Engineer: The target is a group 1 truncated hemoglobin from Streptosporangiaceae, possibly one domain of it. The binder is a 64-residue minibinder.

Target: MITSPSYYDQIGGAPVVRDVVEHFYERVLGDDDLKPYFTGIDMPRLKRHMVMLLCSVLGGPETYEGRDLGEAHAGMGITSQHYDKVGEHLFAVLKAGGVGEDILRDVGLVLAKVKSSIVADPAETAD

Starting binder: QSPRELERTLRREFPEFGEDFWRRMESEMRQLLAVTGNPPVASFEFLFLFILRRIRRRERRRRQ

Folding the sequences together gives this model.
Amino acid sequence: MITSPSYYDQIGGAPVVRDVVEHFYERVLGDDDLKPYFTGIDMPRLKRHMVMLLCSVLGGPETYEGRDLGEAHAGMGITSQHYDKVGEHLFAVLKAGGVGEDILRDVGLVLAKVKSSIVADPAETAD
Amino acid sequence: QSPRELERTLRREFPEFGEDFWRRMESEMRQLLAVTGNPPVASFEFLFLFILRRIRRRERRRRQ
Repeated sequence: MITSPSYYDQIGGAPVVRDVVEHFYERVLGDDDLKPYFTGIDMPRLKRHMVMLLCSVLGGPETYEGRDLGEAHAGMGITSQHYDKVGEHLFAVLKAGGVGEDILRDVGLVLAKVKSSIVADPAETAD
Repeated sequence: QSPRELERTLRREFPEFGEDFWRRMESEMRQLLAVTGNPPVASFEFLFLFILRRIRRRERRRRQ
């Protein structure tokens, strides 16, 4: 018997995590502005890996880290506009999952605080 | 816009997390870079993981 239920258990475990991951990527890959960022990525592999990581993050079973399969390649930078669209898709998925407005506002603050660490050179946003 | 810059910002803005947390986060970023081969994608996927940890923490306090 678990001494206390994890957040993972409380939300329904792996099936719920798989559903969230699937809905998030469905929204992102269906967005013509965001889809190009995922060109060349093995999406089934990414989705499986994200399910594994999210289960662990939420208090589910620990998973073995996969080996490093290679070095990161230079990719195109994400623009400020496209970053904001990713945030919108994340909000939609979290809201559908029952996350309350106070927590969604906290998510927005996190996204705003770290935006400059992720978004490419401001010169790209001038276009 | 480097993974190290993102981690540094998160450490500064959210000091309630300890070194074991950040060691795990570094491992997760390396995994995402390996799977995607794309630093911007890996960075916002990593941010997704961080956000869910914050939600988990807030929900634990609320249900106490």

What is the site like?

Analyst: It is mostly helical, with nonpolar side chains bordered by polar and charged ones. All structures and outcomes here are model predictions, untested by experiment. Mutated positions belong to the binder, and the residues they touch belong to the target. Each variant is built on and compared with the incumbent, the best design so far.

Engineer: R24K comes with R53L. R24 grazes E62, and R53 rests on V57. Would the pair hurt the binder's predicted grip?

Analyst: Yes, it would weaken binding, and no reliable pose emerges. Both arginines may matter more than their modest contacts suggest, but their effects can't be separated.

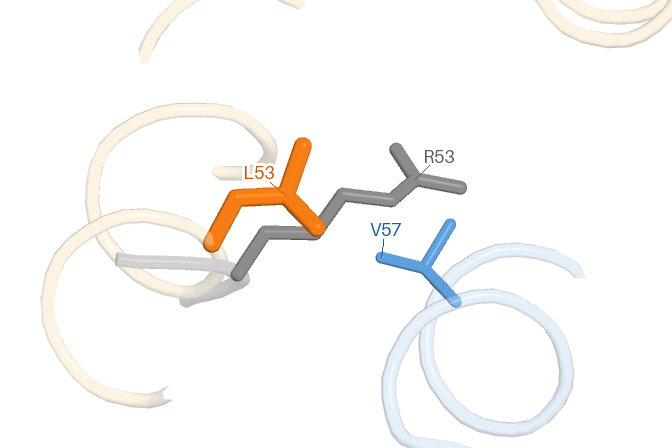
R53L beside target V57, with the old side chain gray, the new one orange and target residues blue. Here and below, any dashes link polar atoms that lie close in one sampled model; the discussion ignores those that don't recur across predictions.

Engineer: L47 lies against L111 and V114. Can L47K be regarded as beneficial?

Analyst: No, it is predicted to be detrimental, leaving the placement uncertain. Burying a charge against these nonpolar residues probably costs too much.

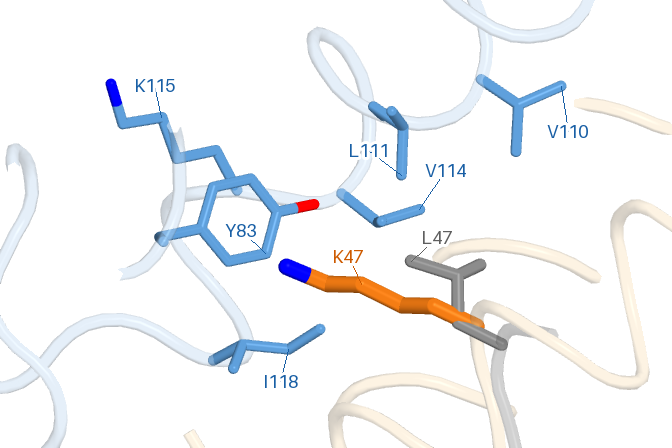
L47K overlaid on the incumbent's pose, near target L111 and V114.

Engineer: Q31 hydrogen-bonds to H49 and touches E65; E45 hydrogen-bonds to Y25 and touches M50. After Q31I and E45F, does the binder attach better?

Analyst: No, about as before in the model, so neither is kept. I31 meets target L53 and Y64, while F45 sits among F24, Y25, F38, L46 and M50. New packing may offset the lost hydrogen bonds.

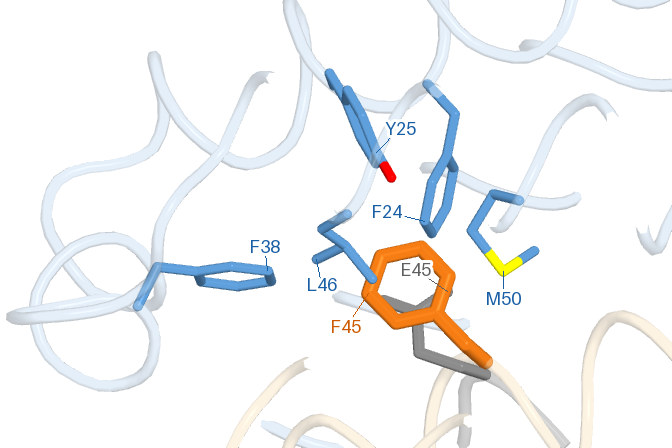
E45F among target F24, Y25, F38, L46 and M50.

Engineer: L32 touches target L53, and R54 forms a salt bridge with D106 while contacting V110. How would you classify binding after L32K with R54A?

Analyst: Decreased, by prediction, with no dependable pose. Either the charge at a nonpolar contact or the removal of the salt bridge could be responsible.

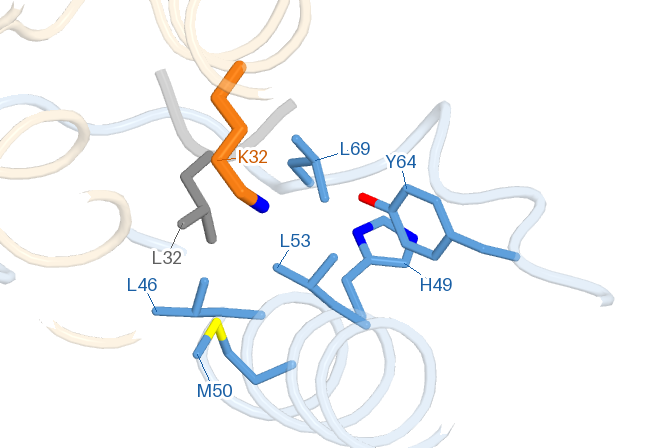
L32K near target L46, H49, M50 and L53.

Engineer: L32R alone replaces that same leucine against target L53. Is binding better, or not?

Analyst: It's predicted to be worse, and the pose is unresolved. With both lysine and arginine appearing in weaker variants, this spot probably disfavors positive charge.

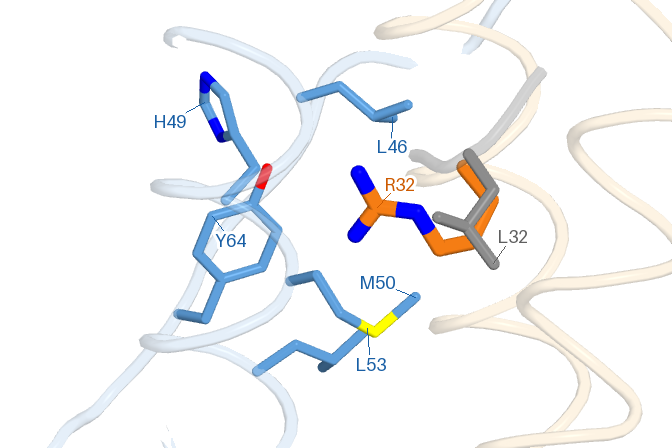
L32R near target M50, L53 and Y64.

Engineer: E13 touches K113, and L49 nestles among target M50, L53, L54 and V57. Would E13K with L49Q hurt the grip?

Analyst: Yes, binding is expected to weaken, with no convincing pose. Lysine could repel K113, and glutamine brings a polar amide into a greasy patch; either may contribute.

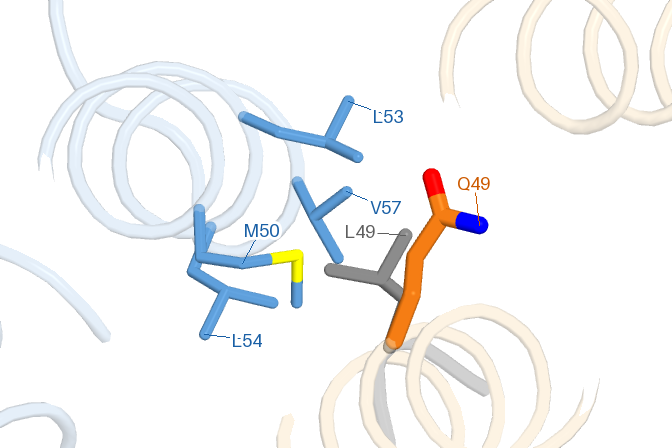
L49Q among target M50, L53, L54 and V57.

Engineer: F48 contacts F24, M50, L54 and L90, while I51 contacts V107 and L111. Is F48I with I51S beneficial?

Analyst: No, the prediction is detrimental, and the docking is uncertain. Both side chains shrink, plausibly leaving gaps in the nonpolar core.

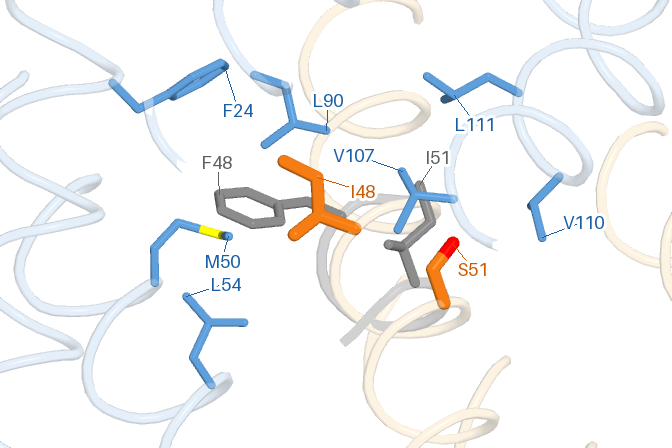
F48I and I51S near target F24, L54, L90, V107 and L111.

Engineer: R63 hydrogen-bonds to Q10. Does the binder attach better after R63F?

Analyst: No, it is modelled about as before. Phenylalanine leans on Q10 without the hydrogen bond, suggesting that bond contributes little.

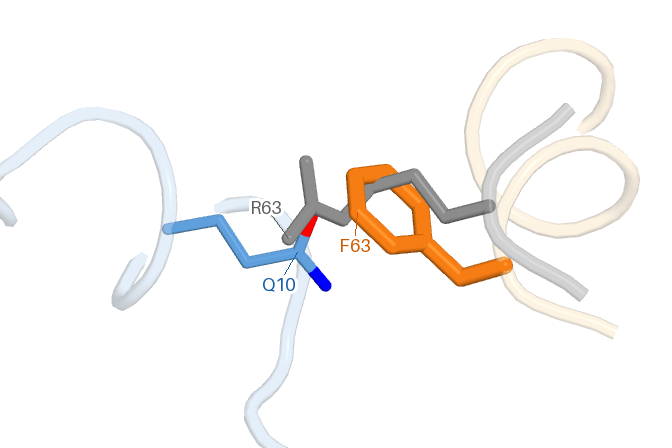
R63F beside target Q10.

Engineer: V35 touches R45, L46 and H49. R56 touches Y7 and L58 and hydrogen-bonds to the V57 backbone. Classify the effect of V35S with R56A.

Analyst: Predicted binding decreases, and no trustworthy pose remains. Trimming both side chains probably sacrifices packing and that hydrogen bond.

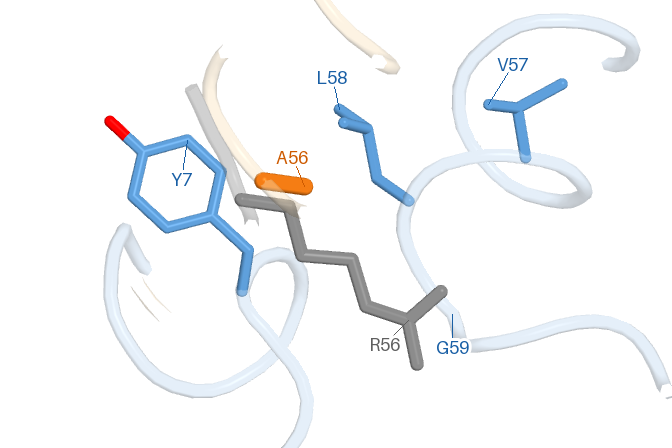
R56A near target Y7, V57 and L58.

Engineer: R63N also replaces the arginine bonded to Q10. Better, or not?

Analyst: Not better; predicted binding is unchanged. Asparagine only brushes S4 and Q10, so this end of the helix seems tolerant. The starting design remains the incumbent.

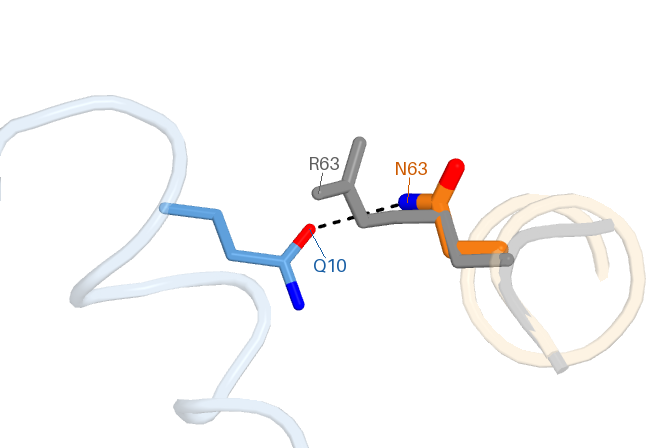
R63N beside target Q10.

Engineer: E45 touches Y25 and M50 and hydrogen-bonds to the tyrosine. Would E45D hurt the grip?

Analyst: No, it is predicted to improve it, and this becomes the incumbent. Aspartate keeps the Y25 bond and M50 contact, while binder N38 gains contact with target I41. The shorter acid may fit more easily, though bulky phenylalanine was tolerated alongside Q31I, so crowding alone is an unlikely explanation.

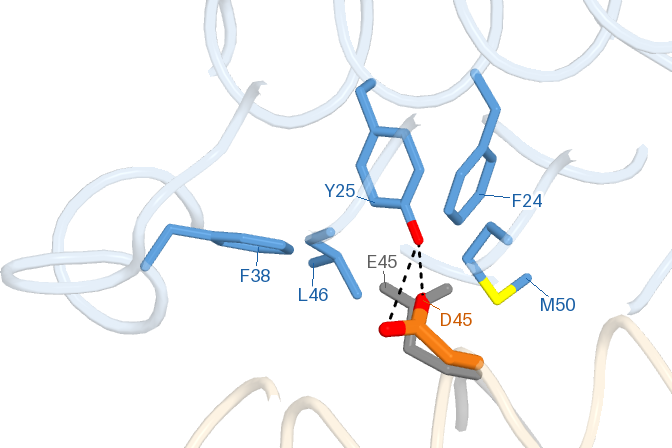
E45D near target Y25, F38 and M50.

Engineer: V41 touches target Y37, F38 and I41; F48 now touches V20 as well as F24, M50, L54 and L90. Is V41I with F48K beneficial?

Analyst: No, it is predicted to be severely detrimental, with no credible pose. Lysine in the aromatic ring's nonpolar pocket is the likelier cause, though V41I isn't tested separately.

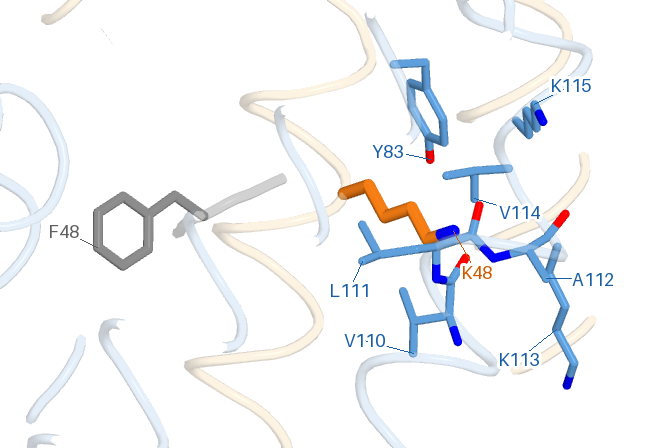
F48K overlaid on the incumbent's pose, with target Y83, V110, L111 and V114.

Engineer: P40 only skims M76. After P40A, does the binder attach better?

Analyst: Yes, it attaches better in the model, and P40A is carried forward. Alanine lightly touches M76 and I78, and binder G37 gains a backbone hydrogen bond to H73. Removing proline may let the start of the third helix settle differently.

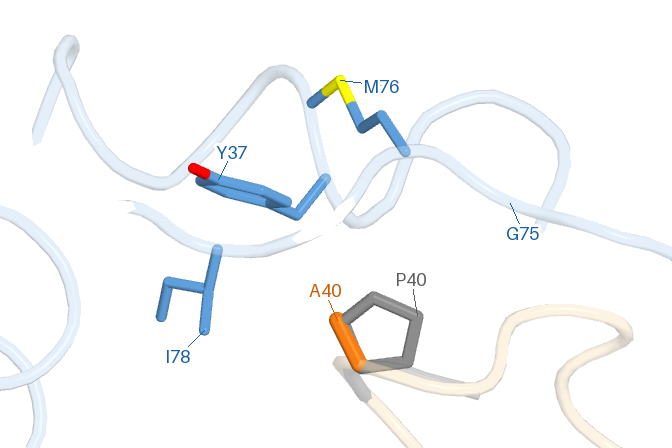
P40A near target Y37, M76 and I78.

Engineer: E28 grazes target L53 and V57, and R63 now only grazes Q10. How does E28Y with R63Q classify?

Analyst: Predicted binding is greatly increased, and both join the incumbent. Y28 covers target L53, V57 and T63 and hydrogen-bonds to S56; Q63 hydrogen-bonds to Q10. A ring with a hydroxyl suits that mixed surface, and earlier mutations at 63 were neutral, so tyrosine plausibly matters more, but no variant isolates it.

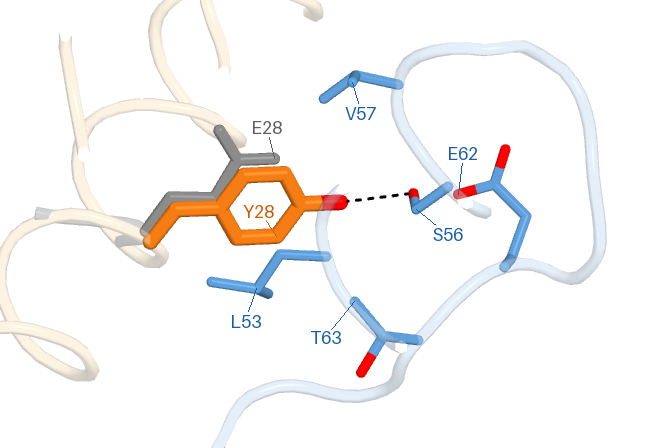
E28Y near target L53, S56, V57 and T63.

Engineer: P3 has no lasting target contact. Is binding better after P3L, or not?

Analyst: It's worse, by prediction. Leucine finds no steady partner either, and binder Q1 loses its backbone hydrogen bond to S117. Proline may help organize the start of the first helix.

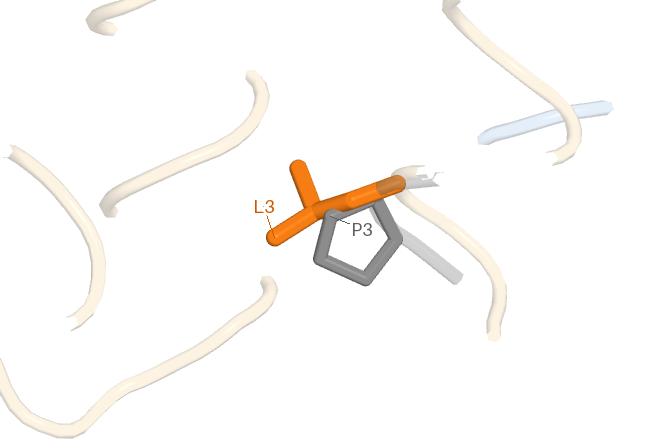
P3L, with no target residue close enough to draw.

Engineer: Q1 makes that backbone bond to S117, and L52 touches L54, L58 and L94. Would Q1P with L52A hurt the grip?

Analyst: No, it should improve predicted binding, and both are kept. P1 lies against S117, I118, V119 and A120, while A52 retains only L58. Proline's packing may outweigh the losses, or alanine may relieve crowding; the pair can't tell us which.

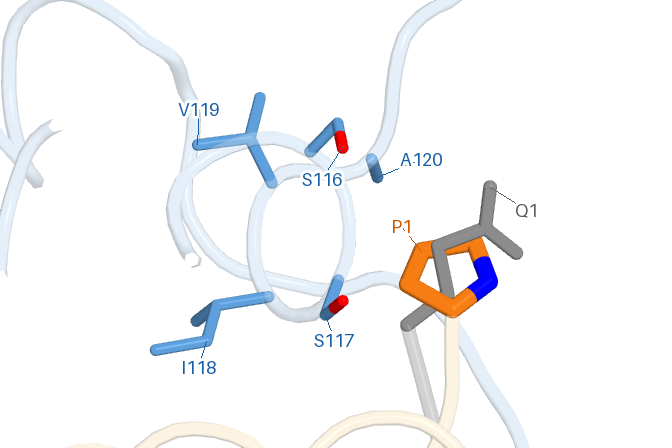
Q1P beside target S117, I118, V119 and A120.

Engineer: L6 touches V114, S117 and I118, and R54 pairs with D106. Is L6N with R54F beneficial?

Analyst: No, it is computed to be detrimental. N6 loses V114, and F54 touches D106, V107 and V110 without a salt bridge. The added packing apparently doesn't repay those losses.

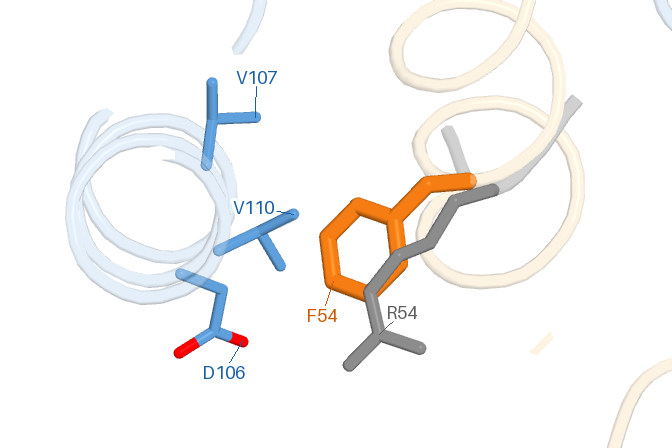
R54F near target D106, V107 and V110.

Engineer: L6F alone replaces that leucine against V114, S117 and I118. Does the binder attach better?

Analyst: No, the model has it about as before, so leucine stays. Phenylalanine keeps the same partners. The binder's N-terminus gains contact with M76, but its T9 loses the hydrogen bond to S117, and these shifts may cancel.

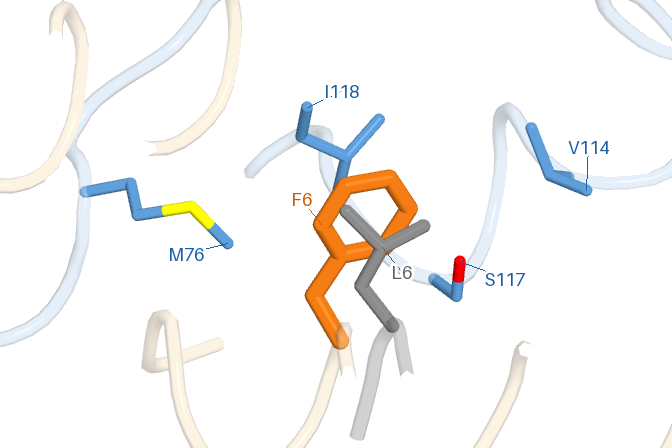
L6F near target M76, V114, S117 and I118.

Engineer: Which design is best overall?

Analyst: The one carrying Q1P, E28Y, P40A, E45D, L52A and R63Q. It has a confidently modelled interface and is predicted to bind far better than the start.

Final binder: PSPRELERTLRREFPEFGEDFWRRMESYMRQLLAVTGNPAVASFDFLFLFIARRIRRRERRRQQ

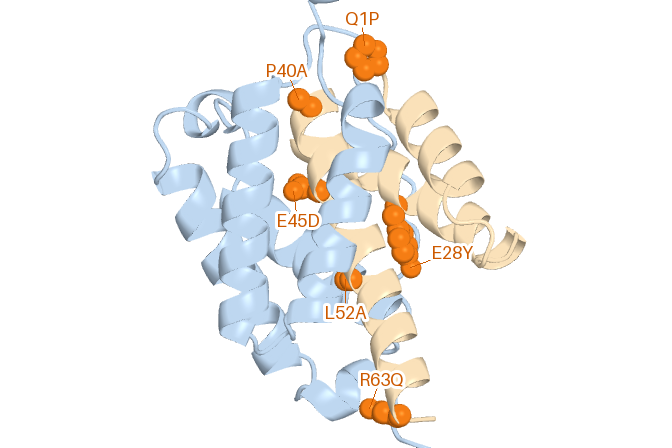
The final complex, with the target pale blue, the binder pale orange and side chains that differ from the start as orange spheres.

Engineer: What does this target want from a binder?

Analyst: The predictions favor a nonpolar core: binder L47 and I51 against the target face bearing L111, F48 against F24 and L90, and L32 and L49 against target M50 and L53. Leucine or phenylalanine suits position 6.

Around that core, they favor aspartate at 45 for Y25, tyrosine at 28 for S56 and V57, and arginine at 54 for D106, along with proline at 1 and 3 and alanine at 40 and 52. Position 63 is permissive. Support for 1, 28, 48, 49, 51, 52 and 54 comes only from paired mutations, so it is less certain. The predictions argue most consistently against positive charge at 32, 47 or 48, and against putting polar side chains into the nonpolar core.